A binder for this site has to cover greasy side chains spread across helices and strands while accommodating the charged and polar groups scattered among them. Burying the first kind generally pays, but burying the second without a partner carries a cost. The target is a DICT sensory domain-containing protein from Haloferacales, possibly just one domain of it.

Target sequence: MEPPIVRPSDPEDVGEAYRALLEVLDGTVFATLDRQQLQATSREFESRAWQVGRGTLRVGFQSLSAFEPQTEAYQRLGAETDLDIHVYGQPDWSPPTIPNVTYHRDTAGTLAPYWFMAFDGGTEESQRCALVAREHDDGYRGFWTYDPSLVGDILDTLEGA

The starting design is a 63-residue minibinder with four strands: SRLLRFRQLSRVRVEYTYDGKRVITYTFRLRDVDTGEYYYFYVILTTDRGRAYIDLELELERR

Co-folded model of the target and the binder:
Amino acid sequence: MEPPIVRPSDPEDVGEAYRALLEVLDGTVFATLDRQQLQATSREFESRAWQVGRGTLRVGFQSLSAFEPQTEAYQRLGAETDLDIHVYGQPDWSPPTIPNVTYHRDTAGTLAPYWFMAFDGGTEESQRCALVAREHDDGYRGFWTYDPSLVGDILDTLEGA
Amino acid sequence: SRLLRFRQLSRVRVEYTYDGKRVITYTFRLRDVDTGEYYYFYVILTTDRGRAYIDLELELERR
């Protein structure tokens, strides 16, 4: 159950030409995902944050009730790392206290259209990553990025809020 | 999705409105590998009086 972060289009230019194009794209990928693929991408970014073990992770679940199924996993993540974790969502549920987790109530709903996750890489900008997606038709449409400047601007925007 | 990859970052623009909003817009130009058509994909980051907005827009490039 580990769908790829990138679903490559496999015309005859896959391989060397495709990899060269990805390098030109500064590591930003637009895609349509189903829910399972979105969750798998999110878990991969969470795993990166876990392995780095420090830094700031900001995650939007649209509503706080959508975070409920993840509370056990985030309990372990917060308790076993030095991450500074921030969870966002519309305040339709009272989440439990979790180590190293700060909740942000999106009462105005300004972030609610999007599922997002952004990690600052800790002390290494090369570990920065972010994902932002919204529902579109019967799936999700959005992007993920390893561009340190875009990730940084996403994080600064969320922090300045 | 018909837009399976980004071509490159085309522009980053930072704006401050007269009412104090900060808006950062990343613009990417994409090519649909099936049709050859080009699109602009925008990531729009807004900070307004302590509120954050993230918006994504996709626009077909004409001509």
């Amino acid at each position: 159950m580990e769908p790829p972060i990138v679903r490559p289009s496999d015309p005859e230019d896959v391989g060397e030409a495709y990899r060269a194009l990805l390098e030109v794209l500064d590591g930003t990928v637009f895609a349509t995902l189903d829910r399972q693929q979105l969750q798998a991408t999110s878990r991969e970014f969470e795993s990166r944050a876990w392995q780095v073990g420090r830094g700031t992770l900001r995650v939007g679940f649209q509503s706080l009730s959508a975070f409920e199924p993840q509370t056990e996993a985030y309990q372990r993540l917060g308790a076993e790392t030095d991450l500074d974790i921030h969870v966002y969502g519309q305040p339709d549920w009272s989440p439990p206290t979790i180590p190293n987790v700060t909740y942000h109530r999106d009462t105005a709903g300004t972030l609610a259209p999007y599922w997002f996750m952004a990690f600052d890489g800790g002390t290494e900008e090369s570990q920065r990553c972010a994902l932002v997606a919204r529902e579109h038709d019967d799936g999700y449409r959005g992007f993920w990025t390893y561009d340190p400047s875009l990730v940084g601007d996403i994080l600064d925007t969320l922090e300045g809020a | 999705s018909r837009l399976l990859r980004f071509r490159q970052l085309s522009r980053v623009r930072v704006e401050y409105t007269y009412d104090g909003k900060r808006v950062i817009t990343y613009t990417f130009r994409l090519r649909d590998v099936d049709t050859g058509e080009y699109y602009y994909f925008y990531v729009i980051l807004t900070t307004d009086r302590g509120r954050a907005y993230i918006d994504l827009e996709l626009e077909l490039e004409r001509r």

All structures here are models, and every outcome rests on a computed assessment of the interface, not on a measured affinity. Each mutant is built from the best design so far, the incumbent, and compared with it. Edits always refer to the binder.

We begin with Thr46Ile in the third strand, where the threonine only grazes the target's Thr157. The edit is predicted to be neutral. Isoleucine makes the same glancing contact, so the added hydrophobic surface probably has little to bury itself against. The starting design stays in place.

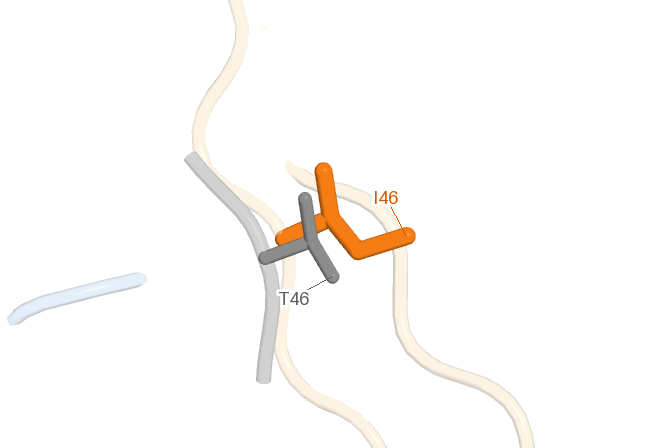
Thr46Ile, with no target residue near enough to draw; close-ups show the old side chain in gray, the new one in orange and target residues in blue. Here and below, any dashes link polar atoms that lie close in one sampled model; the description keeps to bonds found in a majority of the models.

Leu56Val shortens a fourth-strand residue that rests on the target's Tyr114, Val132 and Phe143 and hydrogen-bonds through its backbone to Tyr114. Computed binding is essentially unchanged. Valine keeps the hydrogen bond and both aromatic neighbours but lets go of Val132. The pose shifts and the binder's Ile54 picks up that contact, which may compensate.

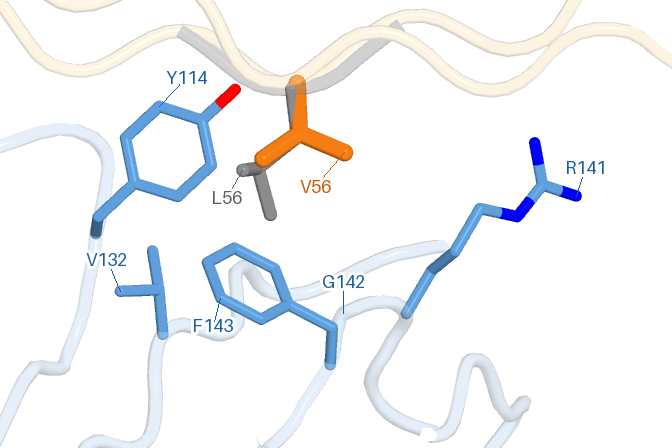
Leu56Val beside the target's Tyr114, Val132 and Phe143.

Next come Leu3Phe and Tyr26Ala together. Leu3, in the N-terminal loop, leans on the target's Phe30. Tyr26, in the second strand, lies against the target's Leu150 and Asp153, with hydrogen bonds to Asp153 and the backbone of Ser149 and Leu150. The pair is predicted to be strongly deleterious, and no reliable pose emerges. Losing both the ring and its hydroxyl is a plausible cause, but the two edits cannot be separated.

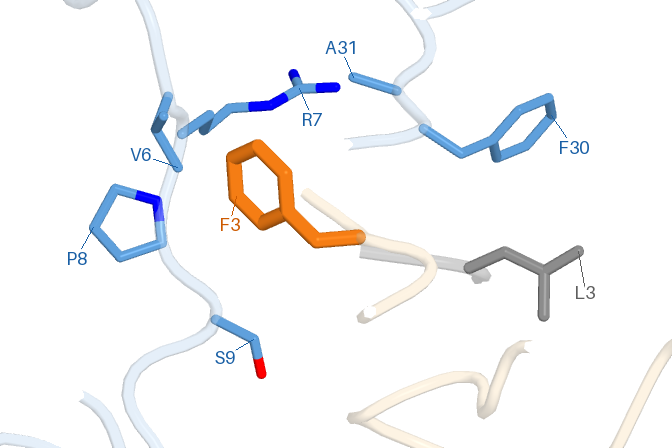
Leu3Phe with the target's Val6 to Ser9, Phe30 and Ala31.

Leu60Pro falls near the end of the fourth strand, on a residue with no consistent target contact. The prediction is neutral. Proline makes no contact either, and although it usually disrupts strands, this one may sit close enough to the terminus to be tolerated.

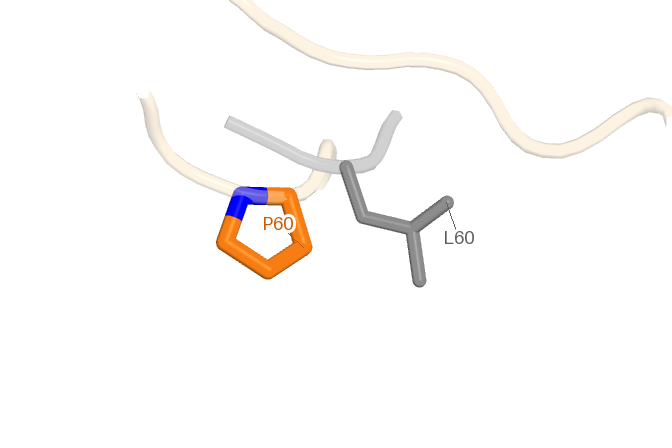
Leu60Pro, with no target residue close enough to show.

Arg7Met replaces a first-strand residue that brushes the target's Val24, while Leu56Asp replaces the leucine lying on the target's Tyr114, Val132 and Phe143. Computed binding goes down sharply, and the binder cannot be placed with confidence. A carboxylate would be costly to bury in a hydrophobic patch that accepted valine, though the loss of the arginine may also contribute.

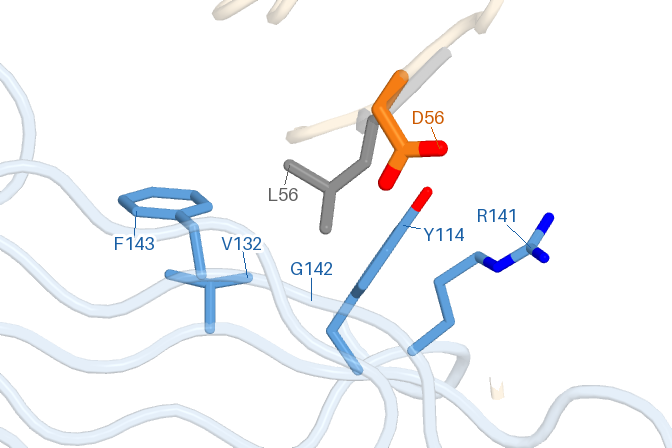
Leu56Asp among the target's Tyr114, Val132 and Phe143.

Leu9Lys puts a charge on the first strand, where the leucine has no persistent partner on the target. This is predicted to be neutral. The lysine finds no partner either and presumably stays solvated. As the pose moves, the binder's Arg22 gains a hydrogen bond to the target's Thr157, and its Phe28 leaves the target's Leu150.

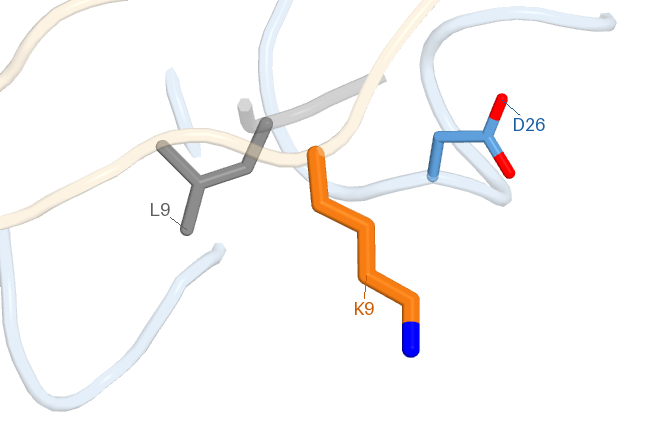
Leu9Lys near the target's Asp26.

Arg22Met and Asp55Glu alter the second and fourth strands, at residues that only skim the target's Thr157 and Tyr114, respectively. Together they are predicted to be severely deleterious, leaving no trustworthy pose. Such light contacts do not explain the result, and neither edit can be singled out.

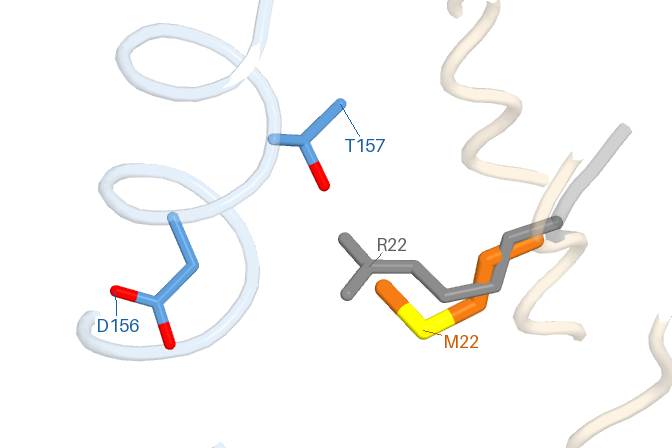
Arg22Met next to the target's Asp156 and Thr157.

Ser1Gly removes the N-terminal side chain, which makes marginal contact with the target's Thr32. Computed binding holds level. Glycine grazes the target's Thr32 and Gln37, as one might expect of a loose terminus that contributes little. The starting design is still the incumbent.

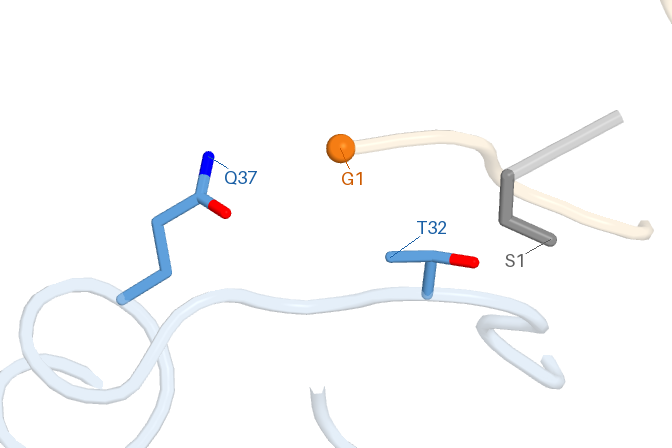
Ser1Gly with the target's Thr32 and Gln37.

Thr17Glu adds an acid to the first strand, at a position with no stable target contact. The edit is predicted to be beneficial, and this mutant becomes the incumbent. The glutamate has no steady partner itself, but the pose shifts and the binder's Arg11 and Arg13 form salt bridges with the target's Asp147 and Asp153. Some hydrophobic packing is lost, and the binder's Leu3 moves from the target's Phe30 to Ala31. The new ion pairs may account for the gain, although the contacts do not show how the glutamate brings them about.

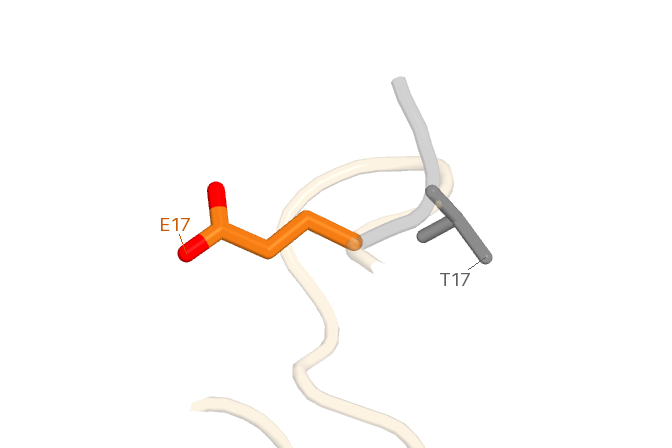
Thr17Glu, with no target residue within drawing distance.

On this background, Ser1Gly is combined with Arg2His. The two original residues lightly touch the target's Asp34 and Thr32, respectively. Predicted binding stays about where it was. Neither replacement holds a contact, again suggesting that the tip of the chain matters little.

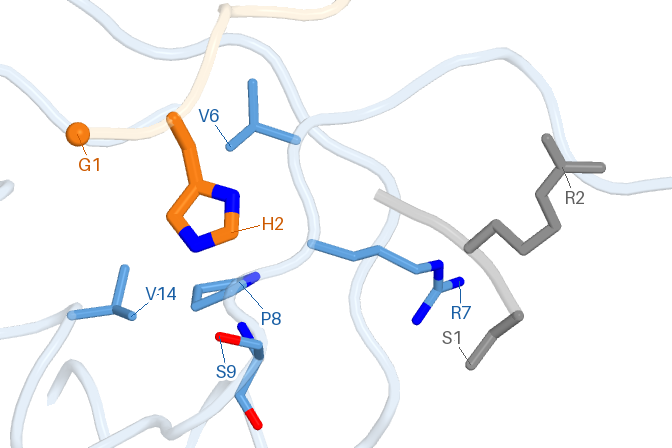
Ser1Gly and Arg2His with the target's Val6 to Ser9 and Val14.

Phe41Leu changes a third-strand ring that sits against the target's Phe30, Gly142 and Phe143. Computed binding goes down. Leucine reaches only Phe30, and the binder's Phe28 and Leu30 lose their hold on that same residue. In this pose the smaller side chain seems to leave the aromatic patch poorly covered, despite new contacts from the binder's Arg5 and Phe6 to the target's Tyr18.

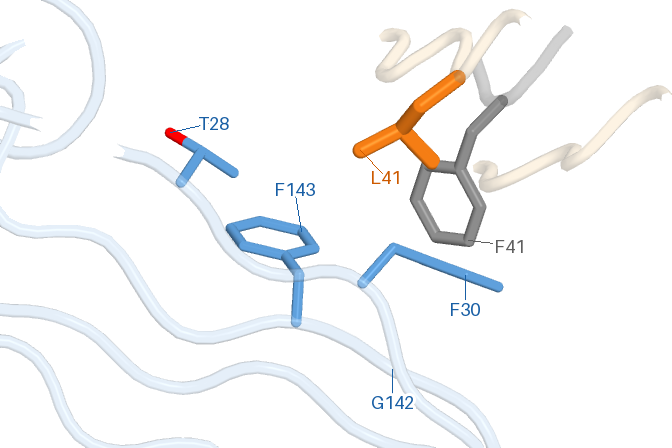
Phe41Leu facing the target's Thr28, Phe30, Gly142 and Phe143.

Tyr38Ile lies earlier in the same strand, where the tyrosine makes no lasting contact with the target. The swap is predicted to be neutral. Isoleucine is equally unengaged, so the position probably needs little beyond a residue that suits a strand.

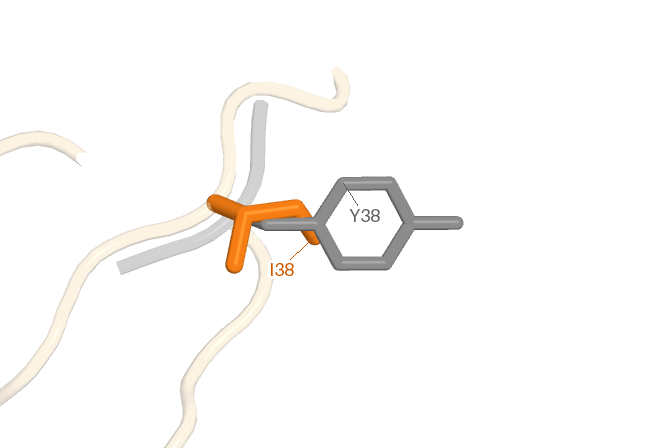
Tyr38Ile, with no target residue near enough to appear.

Ala52Val enlarges a fourth-strand residue that nestles against the target's Thr157 and makes a backbone hydrogen bond to its Thr110. The prediction is deleterious. Valine keeps both interactions and adds the target's Leu111 and Leu158, but the pose shifts and the binder's Phe41 comes off the target's Gly142. The branched side chain may be acting as a wedge, gaining local contact at the expense of the wider fit.

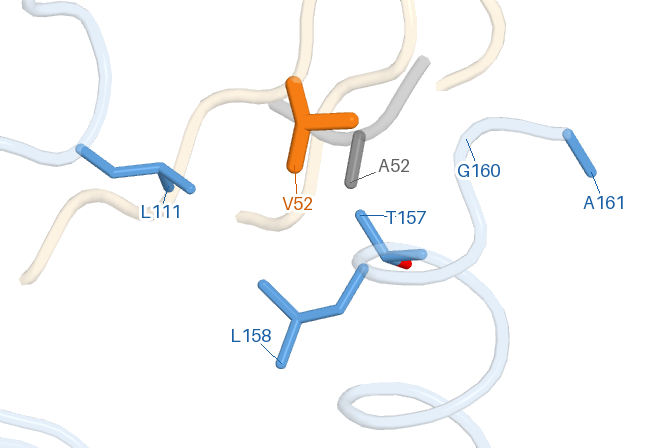
Ala52Val with the target's Leu111, Thr157 and Leu158.

Phe6Leu now accompanies Phe41Leu. Phe6, in the first strand, rests on the target's Phe30, and Phe41 covers its Phe30, Gly142 and Phe143. Computed binding goes up, and both edits join Glu17 in a new incumbent. In the shifted pose, Leu41 reaches both Phe30 and Phe143, while Leu6 keeps its packing on Phe30. The binder's Leu6 and Leu4 also form backbone-to-backbone hydrogen bonds with the target's Phe30 and Thr32, the pattern of paired strands.

Since Phe41Leu alone was predicted to be deleterious, Phe6Leu makes the difference between those two mutants, perhaps by letting the backbones approach. Whether it would help without Leu41 is untested.

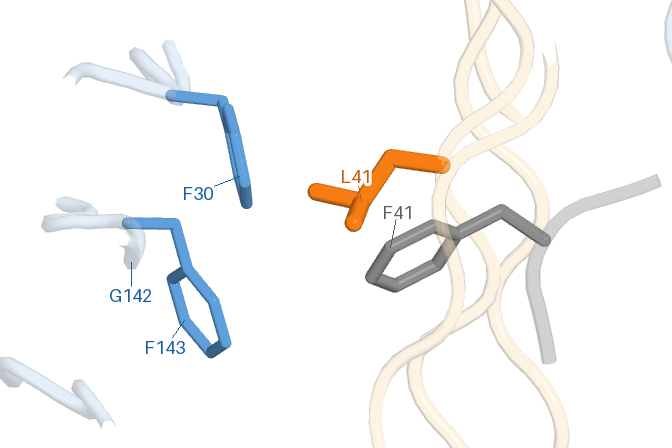
Phe41Leu against the target's Phe30, Gly142 and Phe143.

Gln8Leu sits along that same first strand. The glutamine pairs its backbone with the target's Thr28, packs against it and adds further hydrogen bonds to it. Computed binding falls steeply. Leucine ends up against the target's Asp26, the pose changes, and the backbone bonds from the binder's Leu4 and Leu6 disappear too. The side-chain amide probably helps hold the strands in register, which a hydrocarbon cannot do in the same way.

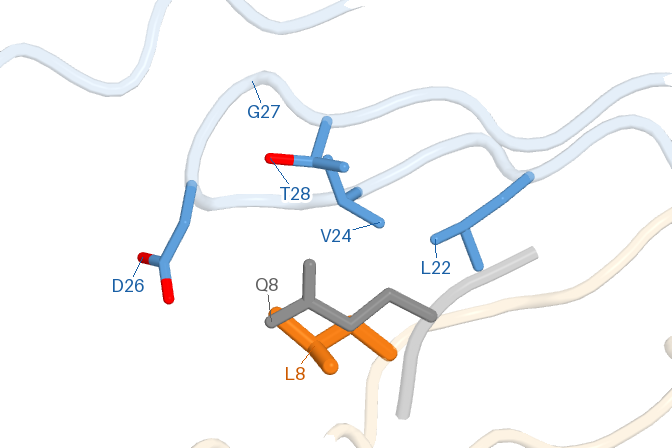
Gln8Leu beside the target's Asp26, Gly27 and Thr28.

Gly50Ser adds a side chain in the loop before the fourth strand, where the glycine just meets the target's Gly160 and Ala161. This is predicted to be strongly deleterious. Serine makes the same faint contacts, yet the pose shifts and the binder's Gln8 loses its backbone pairing with the target's Thr28. The local contacts offer no explanation; the turn may need a backbone conformation that favors glycine.

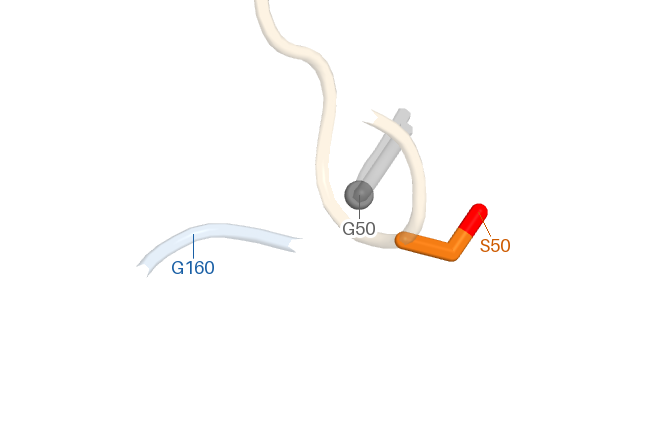
Gly50Ser near the target's Gly160.

Tyr42Asn shrinks a third-strand residue that lies on the target's Ile5 and hydrogen-bonds to its Arg7. Computed binding goes down. Asparagine holds neither contact, and the binder's Val12 also parts from the target's Val6 and Pro8. The tyrosine's reach and flat surface likely help secure the target's N-terminal segment.

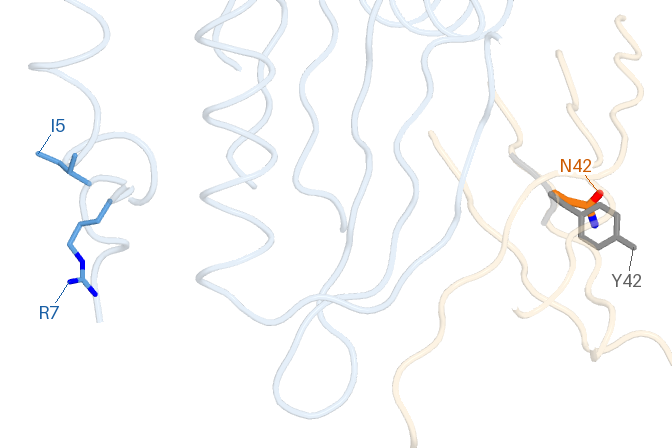
Tyr42Asn with the target's Ile5 and Arg7.

Ile24Val trims a second-strand side chain that rests against the target's Asp153. The edit is predicted to be neutral. Valine preserves the contact, so the missing carbon appears dispensable, and the incumbent stands.

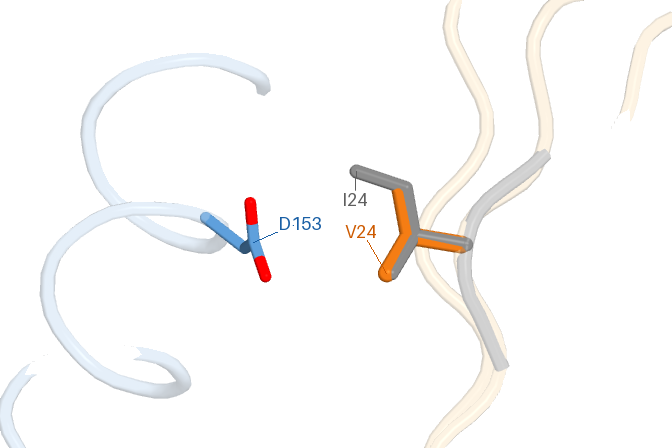
Ile24Val against the target's Asp153.

The best design overall therefore carries Phe6Leu, Thr17Glu and Phe41Leu. Its computed binding is far better than that of the start, and its interface is modelled with confidence.

Final sequence: SRLLRLRQLSRVRVEYEYDGKRVITYTFRLRDVDTGEYYYLYVILTTDRGRAYIDLELELERR

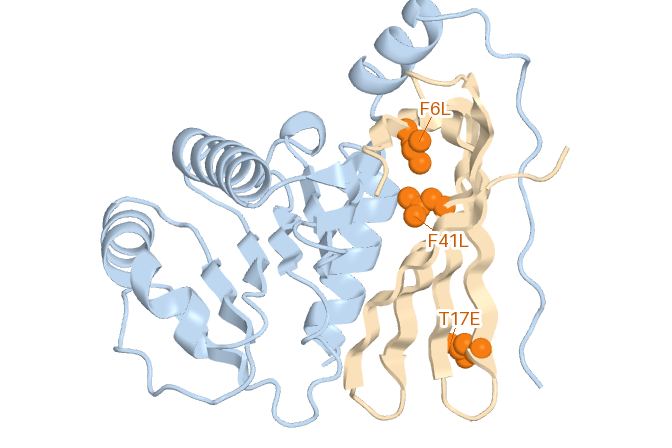
The whole final complex, with the target in pale blue, the binder in pale orange and the side chains that differ from the start as orange spheres.

The predictions favor a binder that pairs its backbone with the target's Thr28, Phe30 and Thr32, through binder positions 8, 6 and 4. Position 8 does best with glutamine's hydrogen-bonding amide, and leucines at 6 and 41 work as a combination against the target's Phe30 and Phe143. Position 56 suits leucine or valine, facing the target's Tyr114 and Phe143. Tyrosine is worth keeping at 42, against the target's Ile5 and Arg7, and probably at 26, against its Leu150 and Asp153, although that position was never changed alone.

Around this core, the favored design has Arg11 and Arg13 pairing with the target's Asp147 and Asp153, helped indirectly by its own Glu17. It keeps glycine at 50 and alanine at 52, near the target's C-terminus, where slightly larger side chains lower computed binding. Besides bulk there, the predictions argue against leucine at 8, a short polar residue at 42 and leucine at 41 while Phe6 remains. They warn less definitely against an acid at 56 and against Arg22Met combined with Asp55Glu. Binder positions 1, 2, 9, 24, 38, 46 and 60 tolerate the substitutions tried, with no clear predicted gain.